User: The target is a fungal EthD domain-containing protein, and the binder is an antibody Fv. Where do they meet?

Target: MTSTRQPQQLYAITIFGYKKEGMDEKEYHDYVSKSHAGHLKALLAKNHIVSYTMQHNTSQTRALLGQIHPGITAEKEADCDMVVQIVFRDIQDYLRVRQDPHWINVVNPDHVNFADGKRTKFVTGWYEIHVTNGLVVSK

Starting design: VH: QVQLVQSGAEVKKPGASVKVSCKASGYTFTSYLMHWVRQAPGQGLEWMGYISPLTGDTKYNEKFKGKATMTSDTSASTAYMELSSLRSDDTAVYYCARGLEVGGNVFAYWGQGTTVTVSS VL: DIVMTQSPSTLSASVGDRVTITCKASQSIDYYLAWYQQKPGKAPKLLISDADDLQSGVPSRFSGSGSGTEFTLTISSLQPDDFATYFCQQHLYAPLTFGQGTKLEIK

Here is the predicted structure of the unmutated complex.
């Protein structure tokens, strides 16, 4: 008897990150984008992670929300500085990443250089792509 | 519930070796690191290292490299630590401990400890 | 290696007292500090993770605070069950290191 994963069944962990108090906004986003991601990308790829993406929420980009939802209240606006998604087909791929010595000793400690880790929030879910690169995904 | 049950006390002569076991139950064994911590008589706690049962990867405190060897048997949900070339100052209680989180370094669950006594 | 230094080494107190144990790290560990309680002949028991996150089943009279290099464990009103040795532990960088311990004794 063989166990078969459904092709294209995807899951994600989504991470809502906050800038460390006193850190410059540009410095924070530059550091996460280049230095932190640089420590992690190869390890994710080695473990068959499907996608690793970052959404950088800056003072300039937050102004776009007012154009989309005029009059939005503070209660409806998420206050995180960063949204990261890591997409995988099998939770075991991500668990291997989290138990790798490079994660434990390099990637995870690097968070002290930019993150207000006490505020970090997480969610998991199944993940679907309906449009990518401007094209409708059939099926 | 999460339970870590260690092998019994050992009395050894200098130069011998000993292998301590830690049988885990109540959780998915491969999801968490297994750490080893020692406590010499009348002294504090020293972290020795960990093994990932999922990947087989280890990290040792440099103080114990060459002294300790950590392994696991996933089919038996059991972690092992072997101490070689025993000396009298290896006399201590040895604990296995599971992290609070996956890949974590906070020790949420502890075995009962294994006393290793090295004397002639 | 990050050296963790606890003070005091021994503390005498009476039931009902408020006590504070201090732990100092030789370099910043942000909030990555845990507190353990150990009674004679027993394994340590985790009380607090991440400086101030109280573990399930630990009485609310225990609290932790601090960040960077200086941390405290506070017991607001000592109970007979609280006489034990307490250890702090940094959990940010390998090798993971513990404080030398604080023995809390009945006065």
């Amino acid at each position: 008897m063989t166990s078969t994963r459904q092709p294209q069944q995807l899951y994600a962990i989504t991470i809502f990150g906050y800038k460390k108090e006193g850190m410059d906004e540009k410095e924070y986003h530059d550091y996460v984008s280049k230095s932190h991601a640089g420590h992690l990308k190869a390890l994710l790829a080695k473990n068959h992670i499907v996608s690793y993406t970052m959404q950088h929420n800056t003072s300039q980009t937050r102004a776009l929300l007012g154009q989309i939802h005029p009059g939005i209240t503070a209660e409806k606006e998420a206050d995180c500085d960063m949204v990261v998604q890591i997409v995988f087909r099998d939770i075991q791929d991500y668990l291997r990443v989290r138990q790798d010595p490079h994660w434990i000793n390099v990637v995870n400690p690097d968070h002290v250089n930019f993150a207000d880790g006490k505020r970090t929030k997480f969610v998991t879910g199944w993940y679907e792509i309906h449009v990518t690169n401007g094209l409708v995904v059939s099926k | 519930q999460v339970q870590l049950v260690q092998s019994g006390a050992e009395v050894k002569k200098p130069g011998a070796s000993v292998k301590v076991s830690c049988k885990a139950s109540g959780y998915t064994f491969t999801s968490y690191l297994m750490h080893w911590v020692r406590q010499a008589p009348g002294q504090g706690l020293e972290w020795m290292g960990y093994i990932s049962p999922l990947t087989g990867d280890t990290k040792y405190n440099e103080k114990f490299k060459g002294k300790a060897t950590m392994t696991s048997d996933t089919s038996a949900s059991t972690a092992y630590m072997e101490l070689s070339s025993l000396r009298s100052d290896d006399t201590a209680v040895y604990y296995c401990a599971r992290g609070l989180e996956v890949g974590g370094n906070v020790f949420a669950y502890w075995g009962q400890g294994t006393t290793v006594t090295v004397s002639s | 290696d990050i050296v963790m230094t606890q003070s005091p080494s021994t503390l005498s107190a009476s039931v009902g007292d408020r006590v504070t144990i201090t732990c100092k790290a030789s370099q910043s560990i942000d909030y990555y500090l845990a507190w353990y309680q150990q009674k004679p002949g027993k394994a340590p028991k985790l009380l607090i993770s991440d400086a101030d996150d109280l573990q399930s089943g630990v009485p609310s009279r225990f609290s932790g605070s601090g960040s960077g290099t200086e941390f405290t464990l506070t017991i607001s009103s000592l109970q007979p069950d609280d006489f034990a040795t307490y250890f702090c532990q940094q959990h940010l960088y390998a090798p993971l290191t513990f404080g030398q311990g604080t023995k809390l004794e009945i006065k």

Advisor: The site is mostly helical. The heavy chain covers the target's stretch from L95 to I104, while the light chain meets P109, V112, G117, K118 and the loop residue K20. Numbering is sequential along each chain. All structures and outcomes here are computed predictions, with no experimental confirmation.

User: What does light-chain L92S do?

Advisor: The calculation strongly disfavors it against the starting design, our incumbent. This CDR-L3 leucine rests against target P109 and V112, and with serine no reliable binding pose emerges. A small polar side chain probably cannot cover that nonpolar patch.

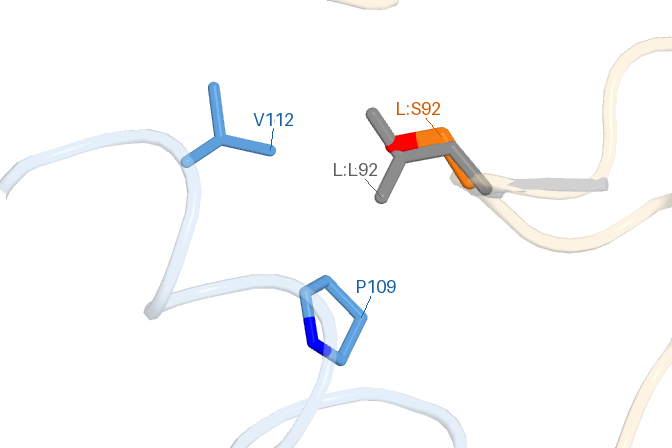
Light-chain L92S is shown with the old side chain gray, the new one orange, and target P109 and V112 blue. Here and below, any dashes link polar atoms that lie close in one sampled model; the text follows the consensus of the predictions, so the two can differ.

User: How about heavy-chain V102R with light-chain A94F?

Advisor: This variant is heavily disfavored. The CDR-H3 valine lies against target L95 and R98, while the CDR-L3 alanine grazes N105. Arginine might repel R98, or phenylalanine might crowd the interface, but the variant has no dependable pose and neither mutation is isolated.

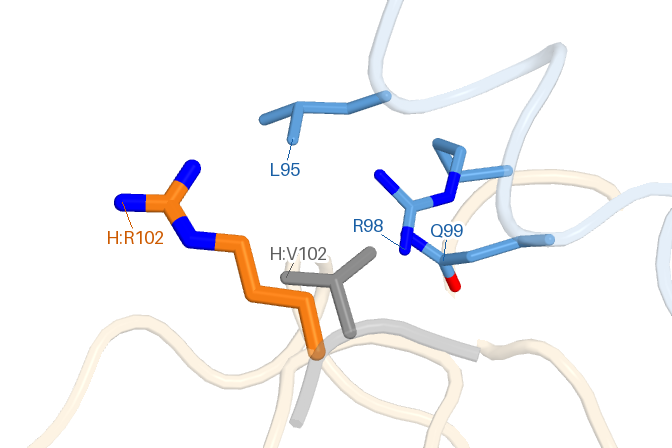
Heavy-chain V102R is overlaid on the incumbent's pose beside target L95, R98 and Q99.

User: And heavy-chain G103Y with light-chain Y93M?

Advisor: The pair is disfavored by a wide margin, and its placement becomes uncertain. The CDR-H3 glycine skims target R98, Q99 and I104, where a ring may not fit. Replacing the CDR-L3 tyrosine also removes a ring lying against target P109. Either could be responsible.

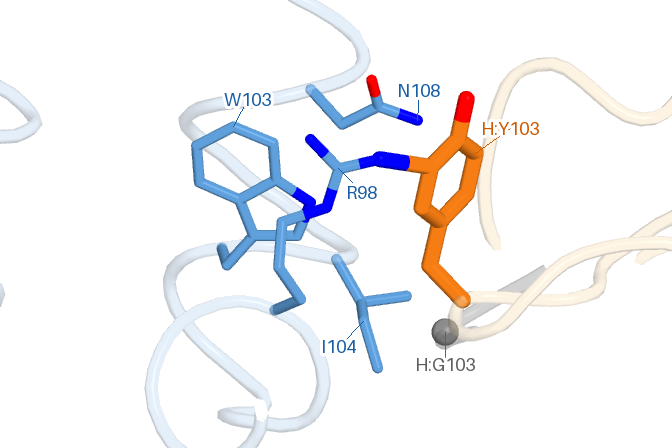
Heavy-chain G103Y appears among target R98, W103, I104 and N108.

User: What happens with heavy-chain S31T/P53Q?

Advisor: It is favored by the calculation and becomes the incumbent. Position 31 in CDR-H1 keeps its backbone hydrogen bond with target Q99, and position 53 in CDR-H2 only brushes Q99 before and after. These contacts do not explain the gain, and neither mutation can take sole credit.

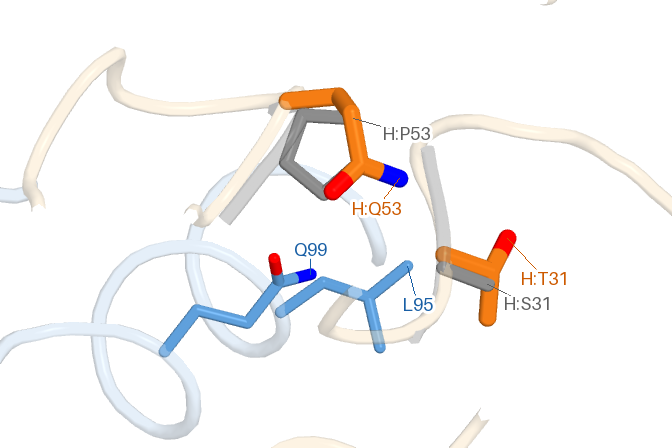
Heavy-chain S31T/P53Q is drawn with target L95 and Q99.

User: What about heavy-chain L54P with light-chain D52E?

Advisor: The calculation sharply disfavors it. The CDR-H2 leucine nestles against target L95, R96 and Q99, whereas proline makes no lasting contact. Nearby, heavy-chain L33 loses Q99, T55 loses R96, and the S52 hydrogen bond shifts to Q99's backbone, suggesting a disturbed fit. In CDR-L2, the longer glutamate keeps the charge but loses the salt bridge to target K118.

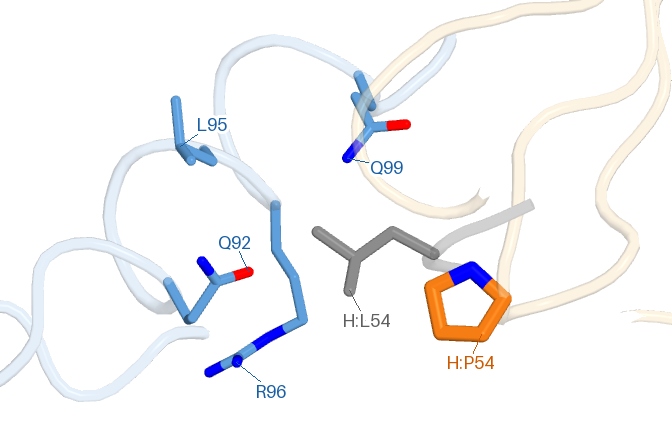
Heavy-chain L54P is shown near target Q92, L95, R96 and Q99.

User: How does heavy-chain K59Q fare?

Advisor: This mutation is favored, and joins S31T/P53Q in the incumbent. The CDR-H2 lysine hardly reaches target N105, but glutamine hydrogen-bonds to it. Both amides can donate and accept hydrogen bonds, and their pairing plausibly explains the gain.

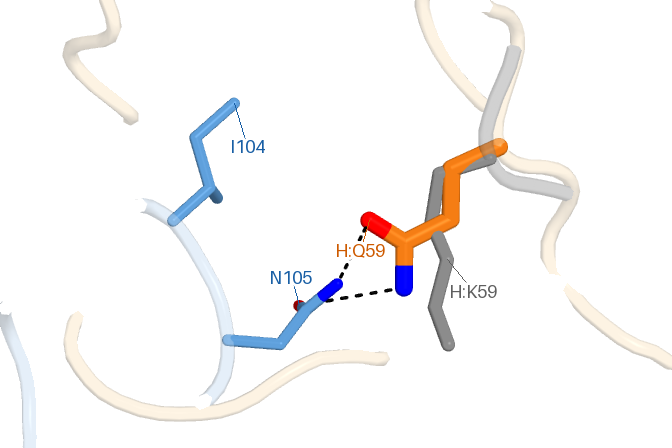
Heavy-chain K59Q appears beside target I104 and N105.

User: And light-chain Y32N?

Advisor: The calculation is indifferent, so the incumbent stays. This CDR-L1 tyrosine leans on target V112, which the smaller asparagine only grazes. The ring's contact seems dispensable.

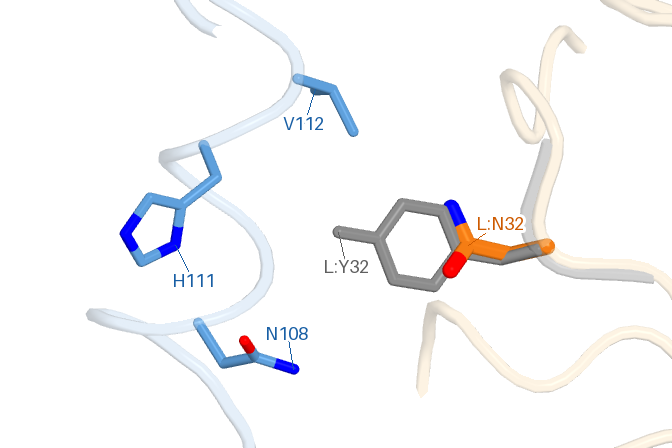
Light-chain Y32N is drawn with target N108, H111 and V112.

User: What does light-chain Y31F do?

Advisor: It comes out about level and is not kept. Either ring at this CDR-L1 position lies against target G117 and K118, so the tyrosine hydroxyl apparently adds little.

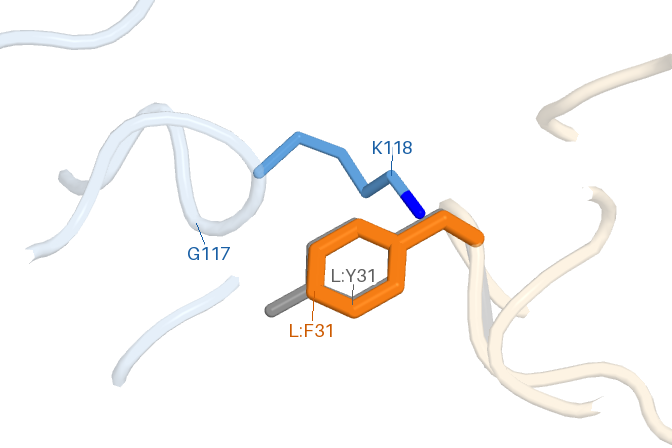
Light-chain Y31F is shown beside target G117 and K118.

User: How about heavy-chain S52L/Q59K?

Advisor: This CDR-H2 variant is strongly disfavored by the calculation. Leucine touches target Q99 but cannot replace serine's hydrogen bond, and restoring lysine forfeits the bond to N105. Heavy-chain L33 also loses Q99, and L54 loses L95 and Q99. The reversion undoes an earlier gain, and the bulkier leucine may add to the cost by displacing its neighbors.

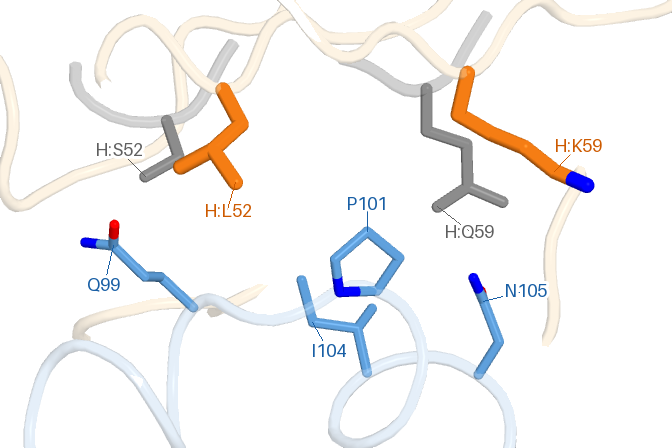
Heavy-chain S52L/Q59K appears with target Q99, P101, I104 and N105.

User: What about heavy-chain L33K with light-chain Y31W?

Advisor: Together they are heavily disfavored. The CDR-H1 leucine fits against target Q99 and I104, which lysine scarcely contacts, while tryptophan preserves the contacts with G117 and K118. A charge beside nonpolar I104 is the likelier problem, though neither mutation is tested alone.

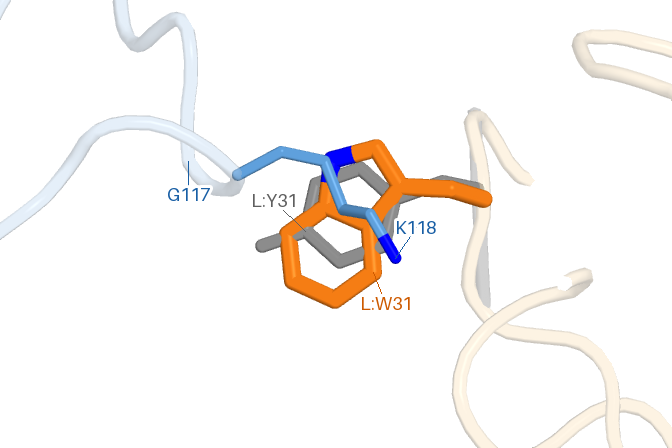
Light-chain Y31W is drawn next to target G117 and K118.

User: And light-chain D52Y?

Advisor: The calculation disfavors it. Aspartate forms a salt bridge with target K118, whereas tyrosine simply lies alongside that lysine. The ring's contact apparently does not repay the lost charge pairing.

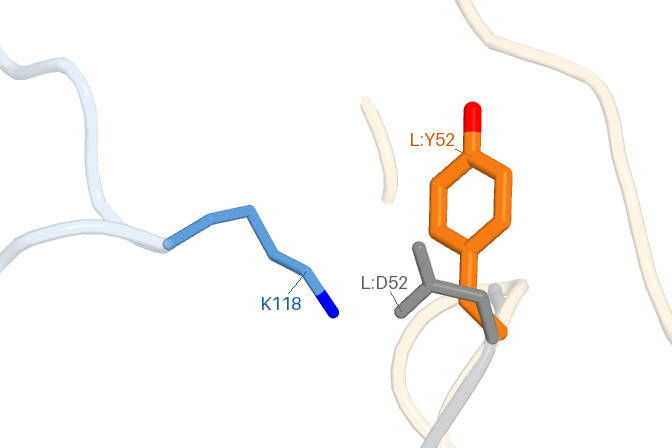
Light-chain D52Y is shown with target K118.

User: What happens with heavy-chain Q53S and light-chain Y32L?

Advisor: The result is essentially a tie, and the incumbent stands. Serine gives up glutamine's faint contact with target Q99, and leucine only skims V112. This again suggests that light-chain position 32 does not need its ring.

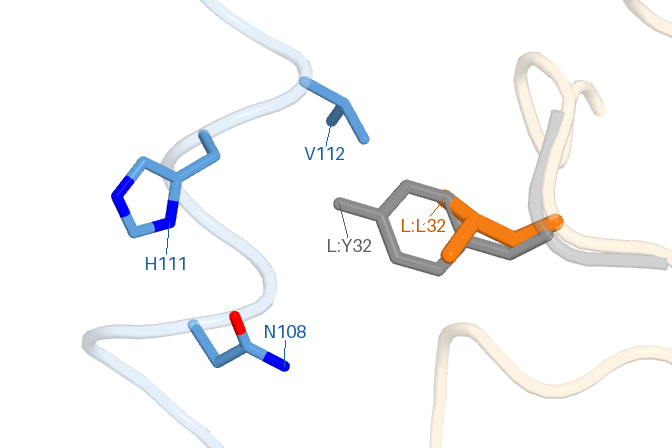
Light-chain Y32L appears near target N108, H111 and V112.

User: How does heavy-chain T55Y with light-chain D50W fare?

Advisor: It is strongly disfavored, with no trustworthy pose. In the incumbent, the CDR-H2 threonine rests against target R96, and the CDR-L2 aspartate has a backbone hydrogen bond with K118. Either large ring could crowd the interface, and a negative charge near K118 disappears, but the cause is unresolved.

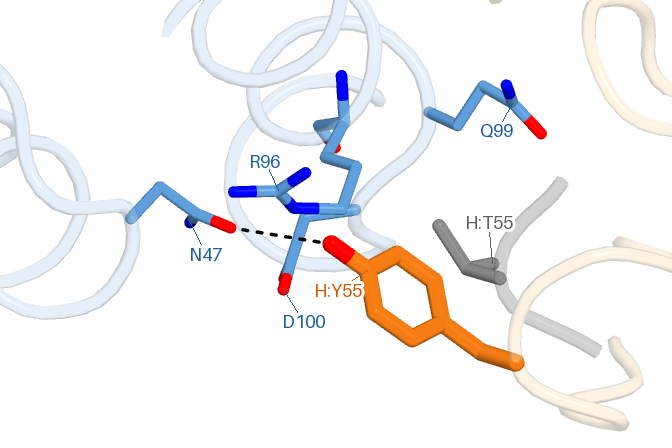
Heavy-chain T55Y is drawn among target N47, R96, Q99 and D100.

User: What about heavy-chain T55N?

Advisor: It is neither favored nor disfavored, so threonine stays. Asparagine keeps the contact with target R96 and adds a hydrogen bond to its backbone. That bond may merely replace one with water.

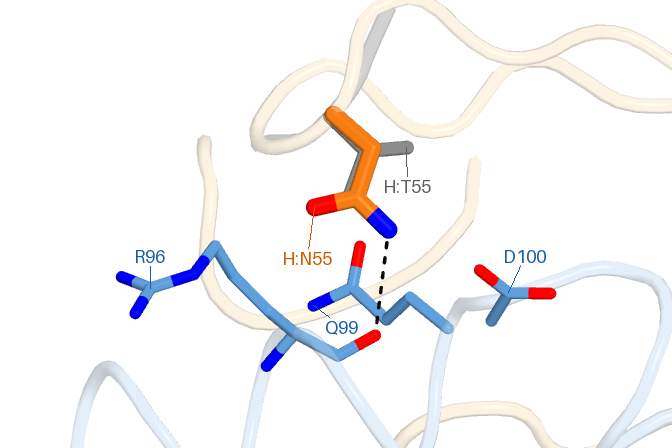
Heavy-chain T55N is shown beside target R96, Q99 and D100.

User: And heavy-chain Y32N with light-chain Y31F?

Advisor: This combination is disfavored by the calculation. Phenylalanine keeps the contacts with target G117 and K118 and is neutral alone, which points to the heavy-chain mutation. Both tyrosine and asparagine there only brush target Q99, so the contacts offer no explanation. Perhaps the ring supports the shape of CDR-H1.

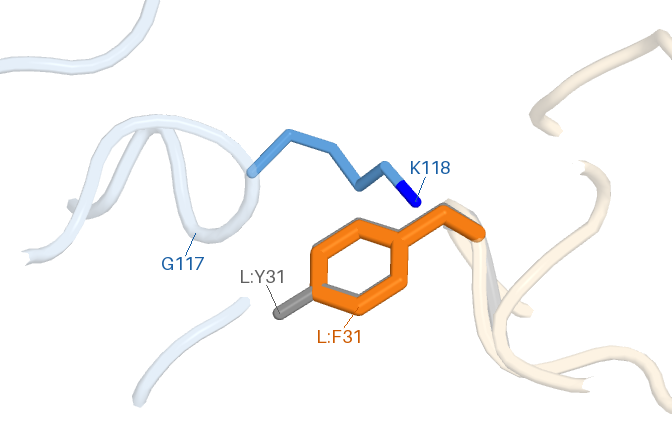
Light-chain Y31F appears with target G117 and K118.

User: What does heavy-chain V106I with light-chain Y31F do?

Advisor: The calculation sees little difference, and neither mutation is carried forward. Neither valine nor isoleucine at this CDR-H3 position consistently reaches the target, and phenylalanine again lies against target G117 and K118.

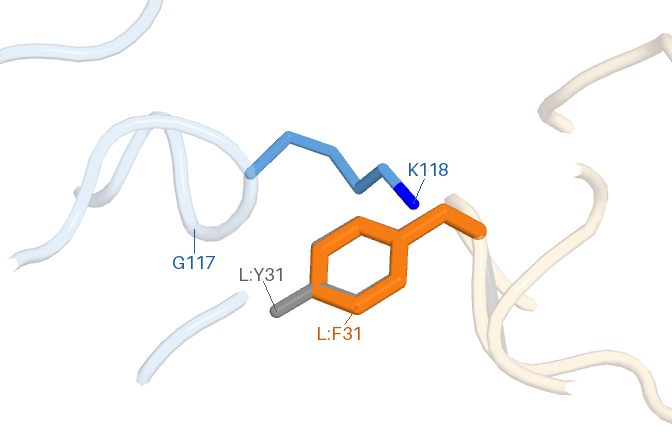
Light-chain Y31F is drawn alongside target G117 and K118.

User: Which design is best overall?

Advisor: The one carrying heavy-chain S31T/P53Q/K59Q with the original light chain. It is favored over the start, and its interface is confidently predicted.

Final design: VH: QVQLVQSGAEVKKPGASVKVSCKASGYTFTTYLMHWVRQAPGQGLEWMGYISQLTGDTQYNEKFKGKATMTSDTSASTAYMELSSLRSDDTAVYYCARGLEVGGNVFAYWGQGTTVTVSS VL: DIVMTQSPSTLSASVGDRVTITCKASQSIDYYLAWYQQKPGKAPKLLISDADDLQSGVPSRFSGSGSGTEFTLTISSLQPDDFATYFCQQHLYAPLTFGQGTKLEIK

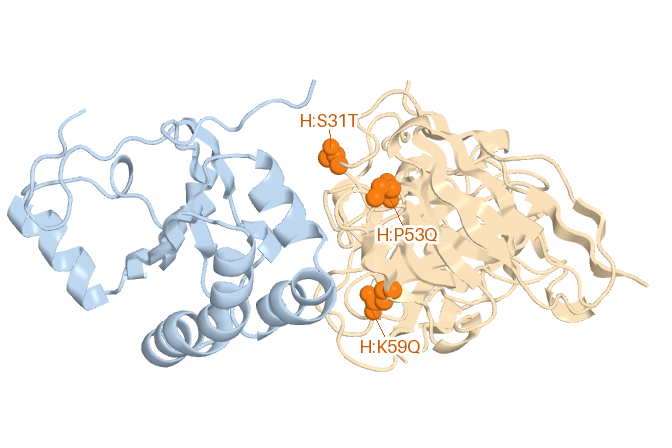
The whole final complex shows the target in pale blue, the binder in pale orange, and heavy-chain S31T/P53Q/K59Q as orange spheres.

User: What does this target want from a binder?

Advisor: The predictions favor surrounding target Q99 with hydrogen bonds and nonpolar contacts. Heavy-chain T30, T31 and the small S52 supply the bonds, while L33, Y50, L54 and V102 cover the surface from target L95 to I104. Threonine 31 and glutamine 53 are favored as a pair, and glutamine at heavy-chain 59 suits target N105. The final model also pairs heavy-chain E101 with target R98.

On the light chain, the predictions favor leucine at 92 against target P109 and V112, and aspartate at 52 facing K118, flanked by D50 and D53. Light-chain D30 pairs with target K20, though its importance is untested. There is latitude at light-chain 31 for phenylalanine and at 32 for smaller residues.

The predictions argue against serine at light-chain 92, losing the salt bridge at light-chain 52, and probably removing the ring at heavy-chain 32. Positive charge at heavy-chain 33 or 102, proline at 54, and added bulk at 52, 55 or 103 also look risky, as do large rings at light-chain 50 or 94, although each of these is seen only alongside another mutation.